Substitutions in a minibinder against L-dopachrome isomerase

The starting design is an 81-residue helical minibinder that lays its first helix across the target, an L-dopachrome isomerase from Alphaproteobacteria. All structures here are computed models, and every effect on binding is a prediction drawn from them, not a measurement.

Target sequence: MPFLLIKTNIPLDKTMRETVLNQASTVIARTTGKPEKFIMVNVCSGEDLLFGAKSAPAVYMEMKSVGLSQGLVPVLSKALTEMIESRLQVPGNRIYIEFSSVPGHMWGYNGTTF

Starting binder sequence: GGYTQEEMDELRELALLAMTEDYPDATPQDAKDFLKSASEEELAELMALLRKARRNPGKRRYYIRRLRRTIRRLYREKRNQ

The predicted pose of the binder on its target:
């Protein structure tokens, strides 16, 4: 049940927002082995975002997942970073990602928890 | 030995994912009930596949597919009892 939040100071038009959403969903599915039907992605573009005292292009991401394996985190970090570098031309040294493994009882879906 | 909370959390998640392939209205409670009904041997089989997926990112997709197929088979068998 992965959720990815993407925040960037880059203004993205509708086509690019859709591209980022779809590519992120694909990367997560490929990397986690989970089908896309339970993957949720949100993109917030054109945000006020400062990194290293500079307003140059930057991206911040949060990925939350139930029972996220520690060994998978580096693979996800690399894959998501590469997707952002490729699609948005943001260098990897201006990309932060936080990962959270969520206890099942703290994750609600369809009116209940895991 | 016991299973960790993270392992059980992911197993319940994957059980729901597998169940919805055949039963689109399945809920997290259905996944919990299924795993509670599993025998020690059945649970060990599922956890062995999950642990292989957790330890081996390069083969994770393969082991997750096998795990989902096994869950679907077991769940169908229990519903037919």
């Amino acid at each position: 049940m992965p959720f990815l939040l993407i925040k960037t100071n880059i203004p993205l038009d509708k086509t690019m927002r859709e591209t980022v959403l779809n590519q992120a969903s694909t990367v997560i599915a490929r990397t986690t082995g989970k089908p896309e039907k339970f993957i949720m992605v949100n993109v917030c573009s054109g945000e006020d975002l400062l990194f290293g005292a500079k307003s140059a292009p930057a991206v911040y991401m949060e990925m939350k997942s139930v029972g996220l394996s520690q060994g998978l985190v580096p693979v996800l970090s690399k894959a998501l970073t590469e997707m952002i570098e490729s699609r948005l031309q943001v260098p990897g040294n201006r990309i932060y990602i936080e990962f959270s493994s969520v206890p099942g009882h703290m994750w609600g879906y369809n009116g209940t928890t895991f | 030995g016991g299973y960790t909370q993270e392992e059980m959390d992911e197993l319940r998640e994957l059980a729901l994912l597998a169940m919805t392939e055949d039963y689109p209205d399945a809920t997290p409670q259905d996944a919990k009930d299924f795993l509670k009904s599993a025998s020690e041997e059945e649970l060990a089989e599922l956890m062995a596949l999950l642990r292989k997926a957790r330890r081996n990112p390069g083969k994770r997709r393969y082991y997750i597919r096998r795990l989902r197929r096994t869950i679907r088979r077991l769940y169908r068998e229990k519903r037919n009892q």

Binder helix 1 runs from target S101 and G104, past M1 and K34, to F38. Helix 2 meets the target's C-terminal stretch, including Y109, T113 and F114. The end of helix 3 reaches target G67 and S69, the following loop touches V75, and helix 4 lies by R30, T32 and P35. Each mutant is built on the running best, initially the starting design, and all substitutions are in the binder.

1. Predicted binding to the target improves after T20D. In helix 1, T20 only packs against target F38, whereas aspartate keeps that contact and adds a salt bridge to target K37. The charge pairing probably outweighs a backbone hydrogen bond lost between binder R54 and target S69. This mutant becomes the running best.

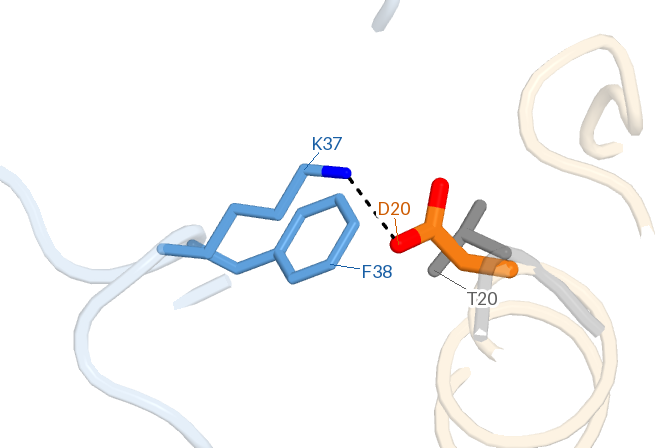
T20D beside target K37 and F38, with the old side chain gray, the new one orange and target residues blue. The close-ups each come from a single predicted structure, whose polar contacts are dashed; a bond that most other predictions lack is treated as absent in the text.

2. Relative to the running best, R12K+L14F+D25G strengthens the modeled association. In helix 1, K12 still rests on target F114 and F14 on target K34. Loop residue 25, which had no steady contact as aspartate, now hydrogen-bonds through its backbone to target N110, and binder T27 also reaches N110. Glycine's flexibility may let the loop settle closer, although no substitution can be credited alone. All three are carried forward.

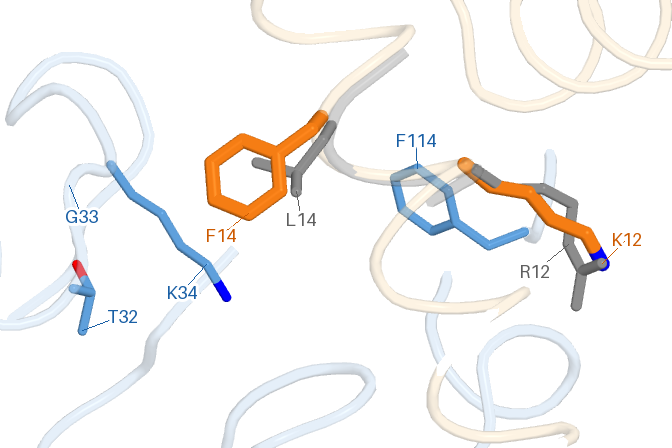
L14F and R12K with target T32, G33, K34 and F114.

3. With E10R applied, binding is predicted to be sharply reduced. E10 in helix 1 forms a salt bridge with target K34 and touches G67; arginine keeps only the G67 contact. Hydrogen bonds from binder E6 to target S101 and from binder R54 to target G67 also disappear. A positive charge facing the lysine plausibly unsettles this part of the interface, and E10 stays.

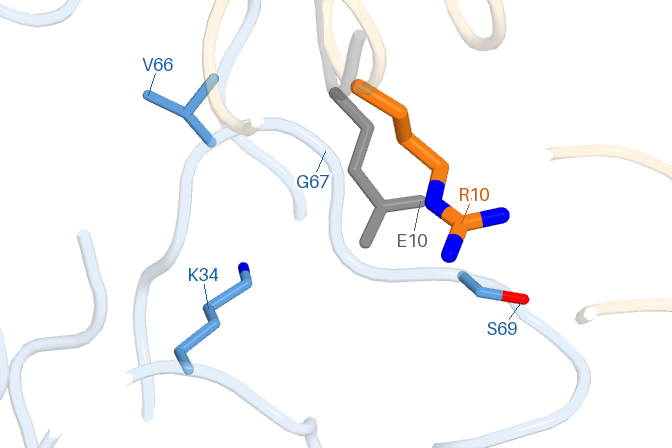
E10R with target K34, V66, G67 and S69.

4. For the binder carrying L17M, the computed association is favored over the running best. Leucine at this helix 1 position packs against target K34, P35 and F38. Methionine holds these contacts and also reaches target M1, suggesting that a longer, more flexible nonpolar chain fills the space better. L17M is adopted.

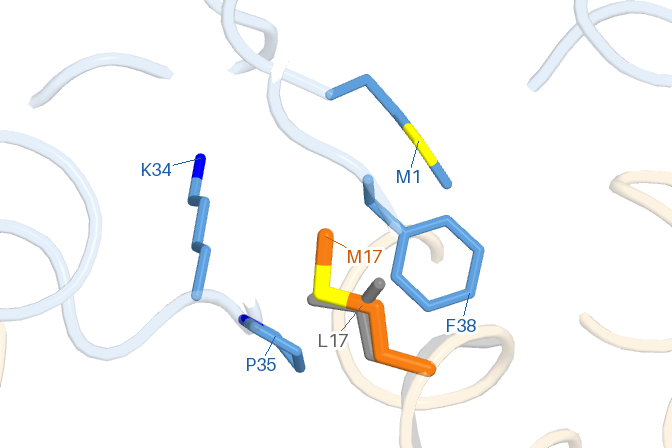
L17M among target M1, K34, P35 and F38.

5. Predicted binding falls steeply after E13N+D20E+R61Y. In helix 1, N13 keeps a hydrogen bond to the target M1 backbone but trades the salt bridge with target K34 for a hydrogen bond, and binder E10 loses its bridge to K34 too. E20 preserves the pairing with target K37, while Y61 in helix 4 gives up the arginine's contact with target R30. Leaving K34 without an acidic partner may contribute, but the effects are not separable. The mutant is discarded.

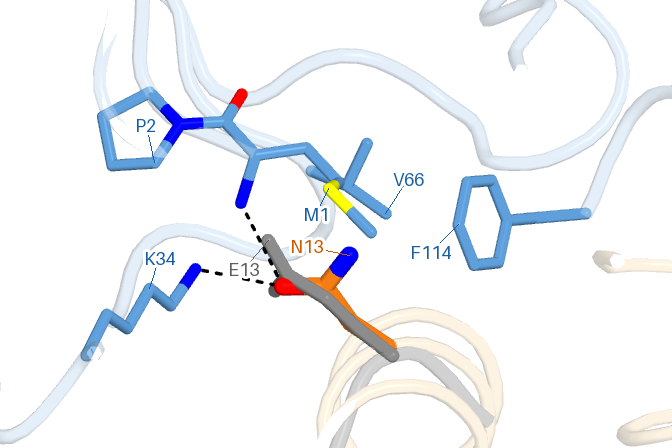
E13N with target M1, P2, K34, V66 and F114.

6. Relative to the running best, K12Q+K32G+R54S weakens the modeled association. Q12 in helix 1 still lies on target F114. In helix 2, G32 loses both the lysine's packing on F114 and its hydrogen bond to the target T113 backbone. In helix 3, S54 only grazes target S69 and no longer bonds to the G67 backbone. The short replacements probably lack the reach these contacts need, and none of the three is kept.

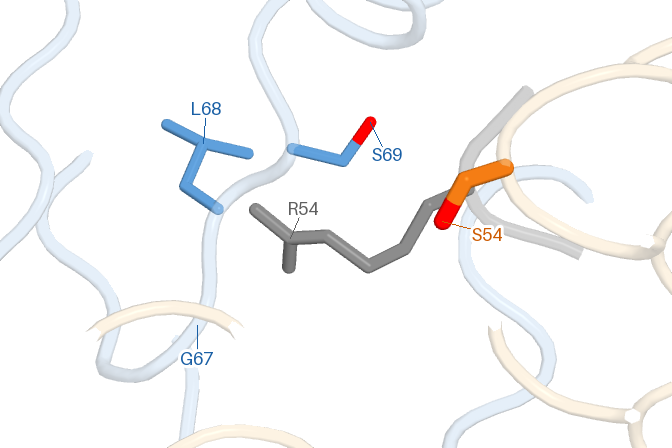
R54S next to target G67, L68 and S69.

7. With E13Y+M17E+P28S applied, expected binding is greatly reduced. The mutant cannot be placed reliably on the target, so only the former contacts are known. In helix 1, E13 bonds to target M1 and K34, and M17 lies among M1, K34, P35 and F38; in helix 2, P28 sits against target Y109 and T112 to F114. Added bulk at 13, a charge in the largely nonpolar site at 17 or lost proline packing could each be responsible. The running best stands.

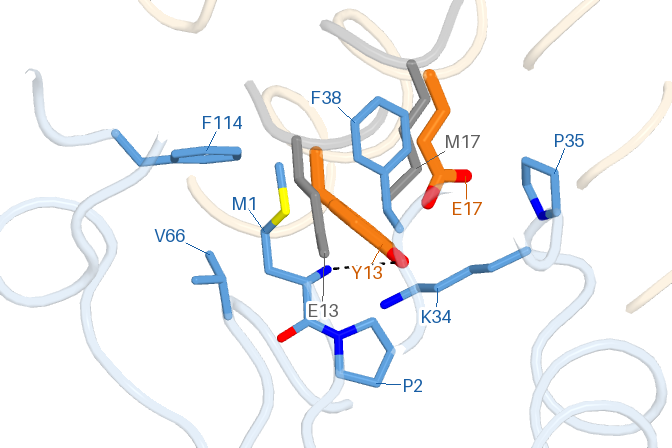
E13Y and M17E with target M1, K34, P35, F38, V66 and F114.

8. For the binder carrying G25N+Q29Y+K32I, the predicted association is on par with the running best. Loop residue 25 and helix 2 residue 29 keep their hydrogen bonds to target N110 and T112, respectively; both use the binder's backbone, which may explain the tolerance. I32 loses the hydrogen bond to target T113 but still covers F114, hinting that packing matters more here. The substitutions are not carried forward.

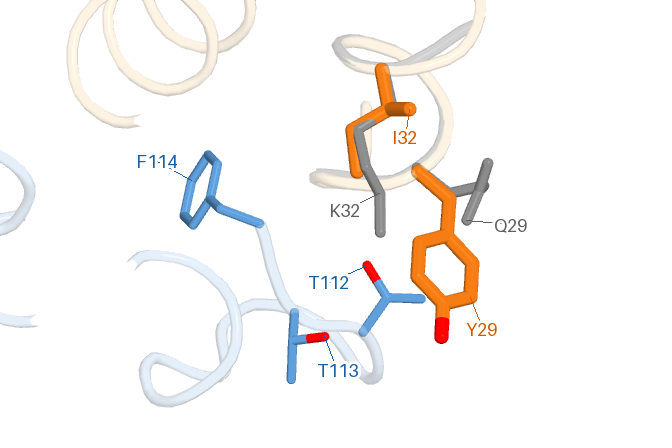
Q29Y and K32I against target T112, T113 and F114.

9. Predicted binding is essentially unchanged after F14M. Both side chains pack from helix 1 onto target K34, so an aromatic ring seems unnecessary. The salt bridge from binder E10 to K34 drops out while binder R54 gains a backbone hydrogen bond to target S69, showing that this bridge can lapse without a net predicted cost. F14 stays.

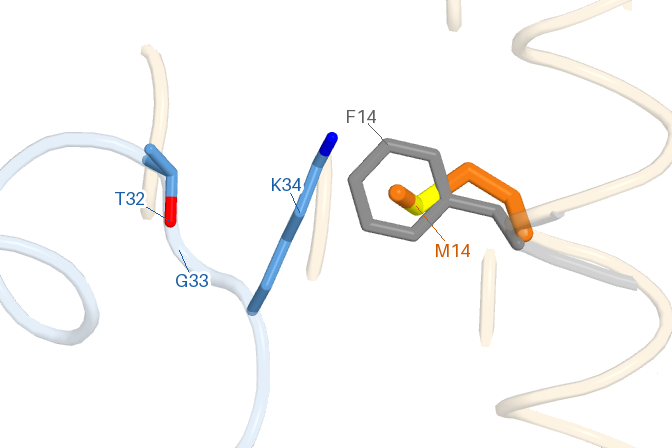
F14M near target T32, G33 and K34.

10. Relative to the running best, Q29V+R54E+R60S weakens the computed association. V29 in helix 2 still touches target T112 but loses its backbone hydrogen bond. E54 in helix 3 remains on target S69 but cannot donate the arginine's hydrogen bond to the G67 backbone. In helix 4, R60 bonds to the target T32 backbone and packs on T32 and L72, which serine scarcely reaches. These losses apparently outweigh removing a positive charge near target K34, and the mutant is set aside.

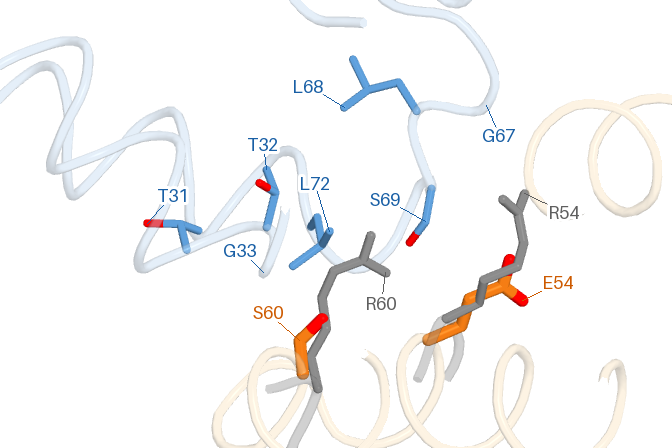
R60S and R54E with target T31, T32, G67, S69 and L72.

11. With E13T+E21P+R68F applied, binding is predicted to be enhanced. In helix 1, T13 gives up the glutamate's bonds to target M1 and K34 and instead packs against M1, V66 and F114, so a charge is not required there. Residue 21 has no steady target contact before or after. In helix 4, F68 rests on target P35, which arginine only brushed. Better nonpolar packing is a plausible explanation, though the individual contributions are unknown. This mutant becomes the running best.

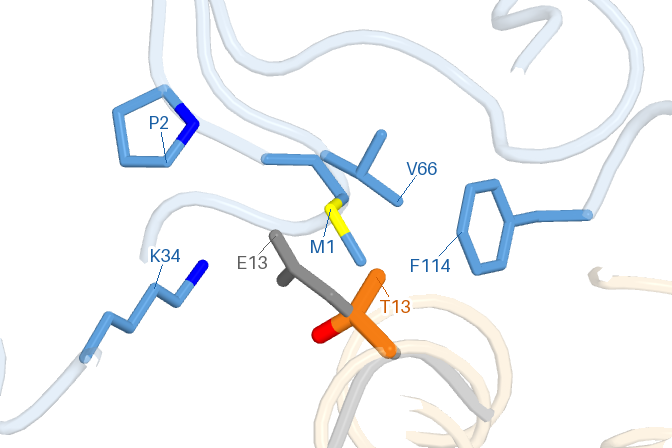
E13T with target M1, P2, K34, V66 and F114.

12. For the binder carrying E6R+K12H+P28L, the modeled association is strongly disfavored relative to the running best. The local contacts do not explain this: in helix 1, R6 still meets target G67 and S101 and H12 still meets F114, while L28 in helix 2 retains the proline's partners. R6 and L28 even add hydrogen bonds, to target L68 and T112. The cost may lie elsewhere, as binder L16 leaves target F114, binder T27 leaves N110 and binder E10 loses its salt bridge. Nothing is adopted.

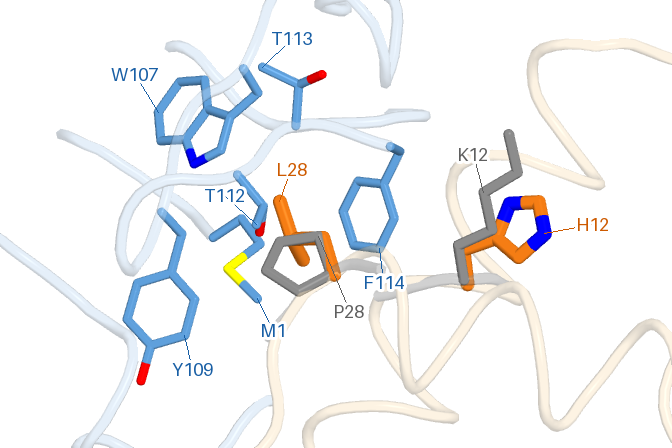
P28L and K12H with target M1, W107, Y109, T112, T113 and F114.

13. Predicted binding stays about the same after T27E. This loop residue touches target N110 in both forms, and glutamate adds a hydrogen bond to target T112. Such a bond may do little more than replace one made to water. T27 is retained.

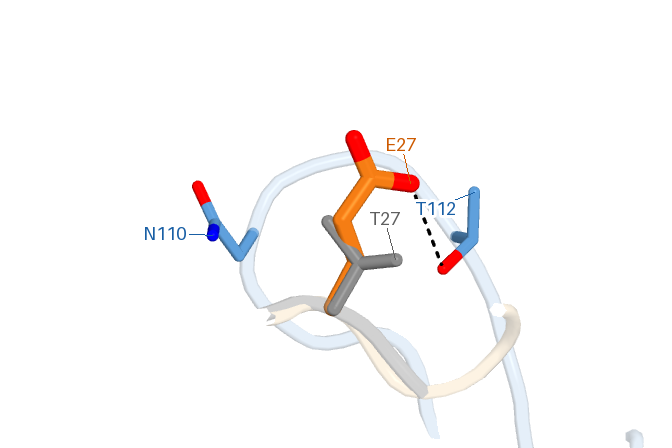
T27E beside target N110 and T112.

14. Relative to the running best, P57Y greatly weakens the predicted association. P57, in the loop between helices 3 and 4, packs against target V75, and the mutant has no dependable bound arrangement. Tyrosine may be too large for this spot, or the loop may rely on proline's rigidity. P57 stays.

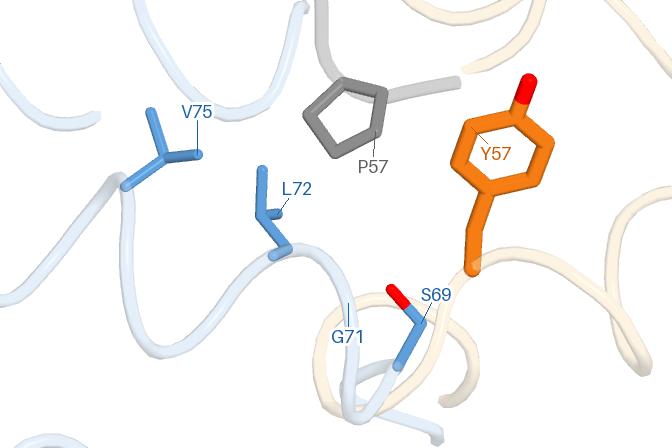
P57Y laid onto the earlier design's pose, with target S69, G71, L72 and V75.

15. With D20Q applied, expected binding is reduced. Glutamine still packs from helix 1 against target F38 but loses the salt bridge and packing with K37, and binder E10 loses its bridge to target K34. With neutral threonine and glutamine both trailing aspartate, the negative charge is the likely advantage. D20 is kept.

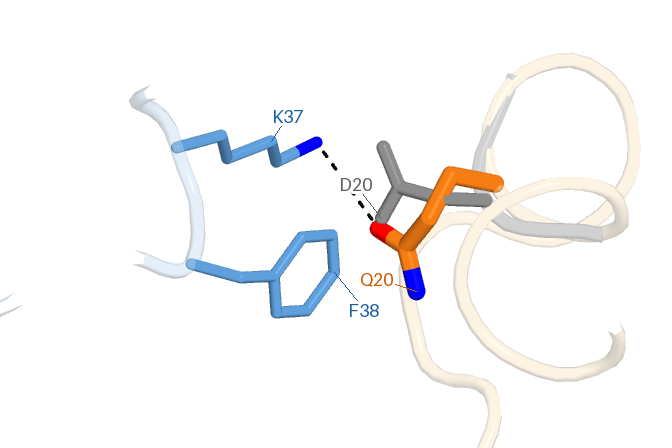
D20Q beside target K37 and F38.

16. For the binder carrying A26G, the computed association matches the running best. This loop residue hydrogen-bonds to target N110 through its backbone in either form, so the methyl group appears to add little. The running best keeps A26.

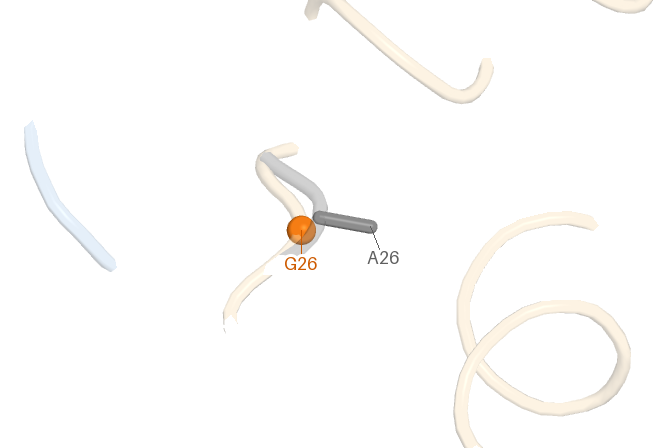
A26G, with no target residue close enough to be drawn.

17. Predicted binding drops sharply after T13Y+Q29Y+F68Q. In helix 1, Y13 gains a hydrogen bond to the target M1 backbone and contact with K34 but leaves V66, and binder E10 loses its salt bridge. Y29 in helix 2 loses its backbone bond to target T112, and Q68 in helix 4 no longer packs on target P35. Q29Y was tolerated in mutant 8, so suspicion falls more on the bulk at 13 or the lost ring at 68. The mutant is discarded.

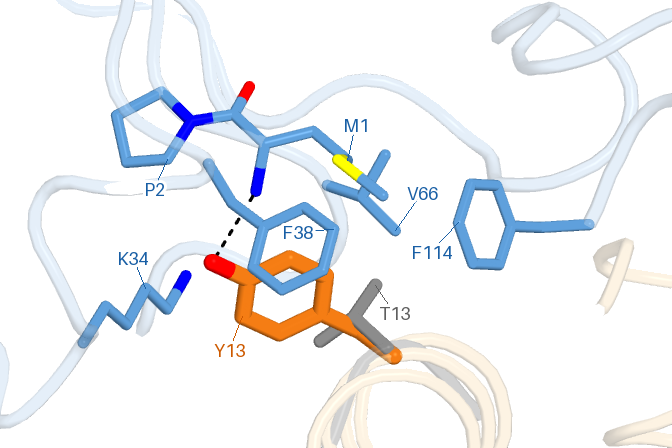
T13Y with target M1, K34, F38, V66 and F114.

The best design overall is mutant 11, which carries R12K+E13T+L14F+L17M+T20D+E21P+D25G+R68F. Its interface is modeled with confidence, and its predicted binding is far better than that of the starting design.

Final binder sequence: GGYTQEEMDELKTFALMAMDPDYPGATPQDAKDFLKSASEEELAELMALLRKARRNPGKRRYYIRRLFRTIRRLYREKRNQ

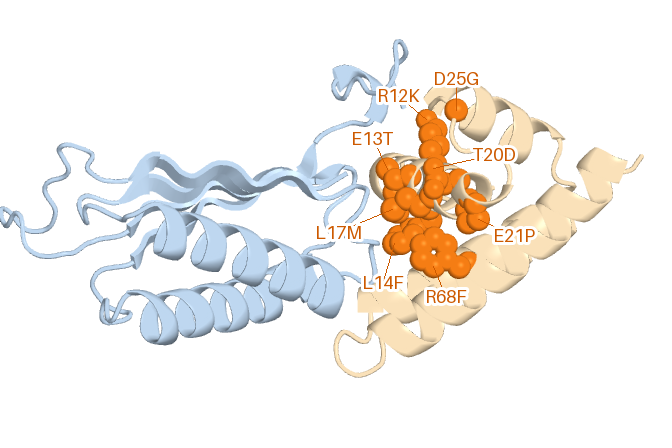
The final complex, with the target pale blue, the binder pale orange and the side chains that differ from the start as orange spheres.

The predictions favor a binder whose helix 1 combines acidic groups with close nonpolar packing. Glutamate at 10 faces target K34, aspartate at 20 faces target K37, and methionine at 17 lies against target K34, P35 and F38; each preference is supported by a single-substitution mutant. So is proline at 57, against target V75. Combined mutants suggest, less firmly, a compact threonine at 13 among target M1, V66 and F114, phenylalanine at 68 on target P35, and long hydrogen-bond donors at 54 and 60 that reach the target backbone at G67 and T32.

Along the target's C-terminal stretch, the favored models keep L16, P28 and a sizeable side chain at 32 on target F114. Binder positions 25 to 27 appear tolerant, with 25 and 26 holding target N110 through their backbones, and position 14 accepts either phenylalanine or methionine. The predictions argue against arginine at 10, a neutral residue at 20 and tyrosine at 57. On the weaker evidence of combined mutants, they also disfavor tyrosine at 13, a charge at 17, replacing proline at 28 and shortening the side chains at 32, 54 and 60 to glycine or serine.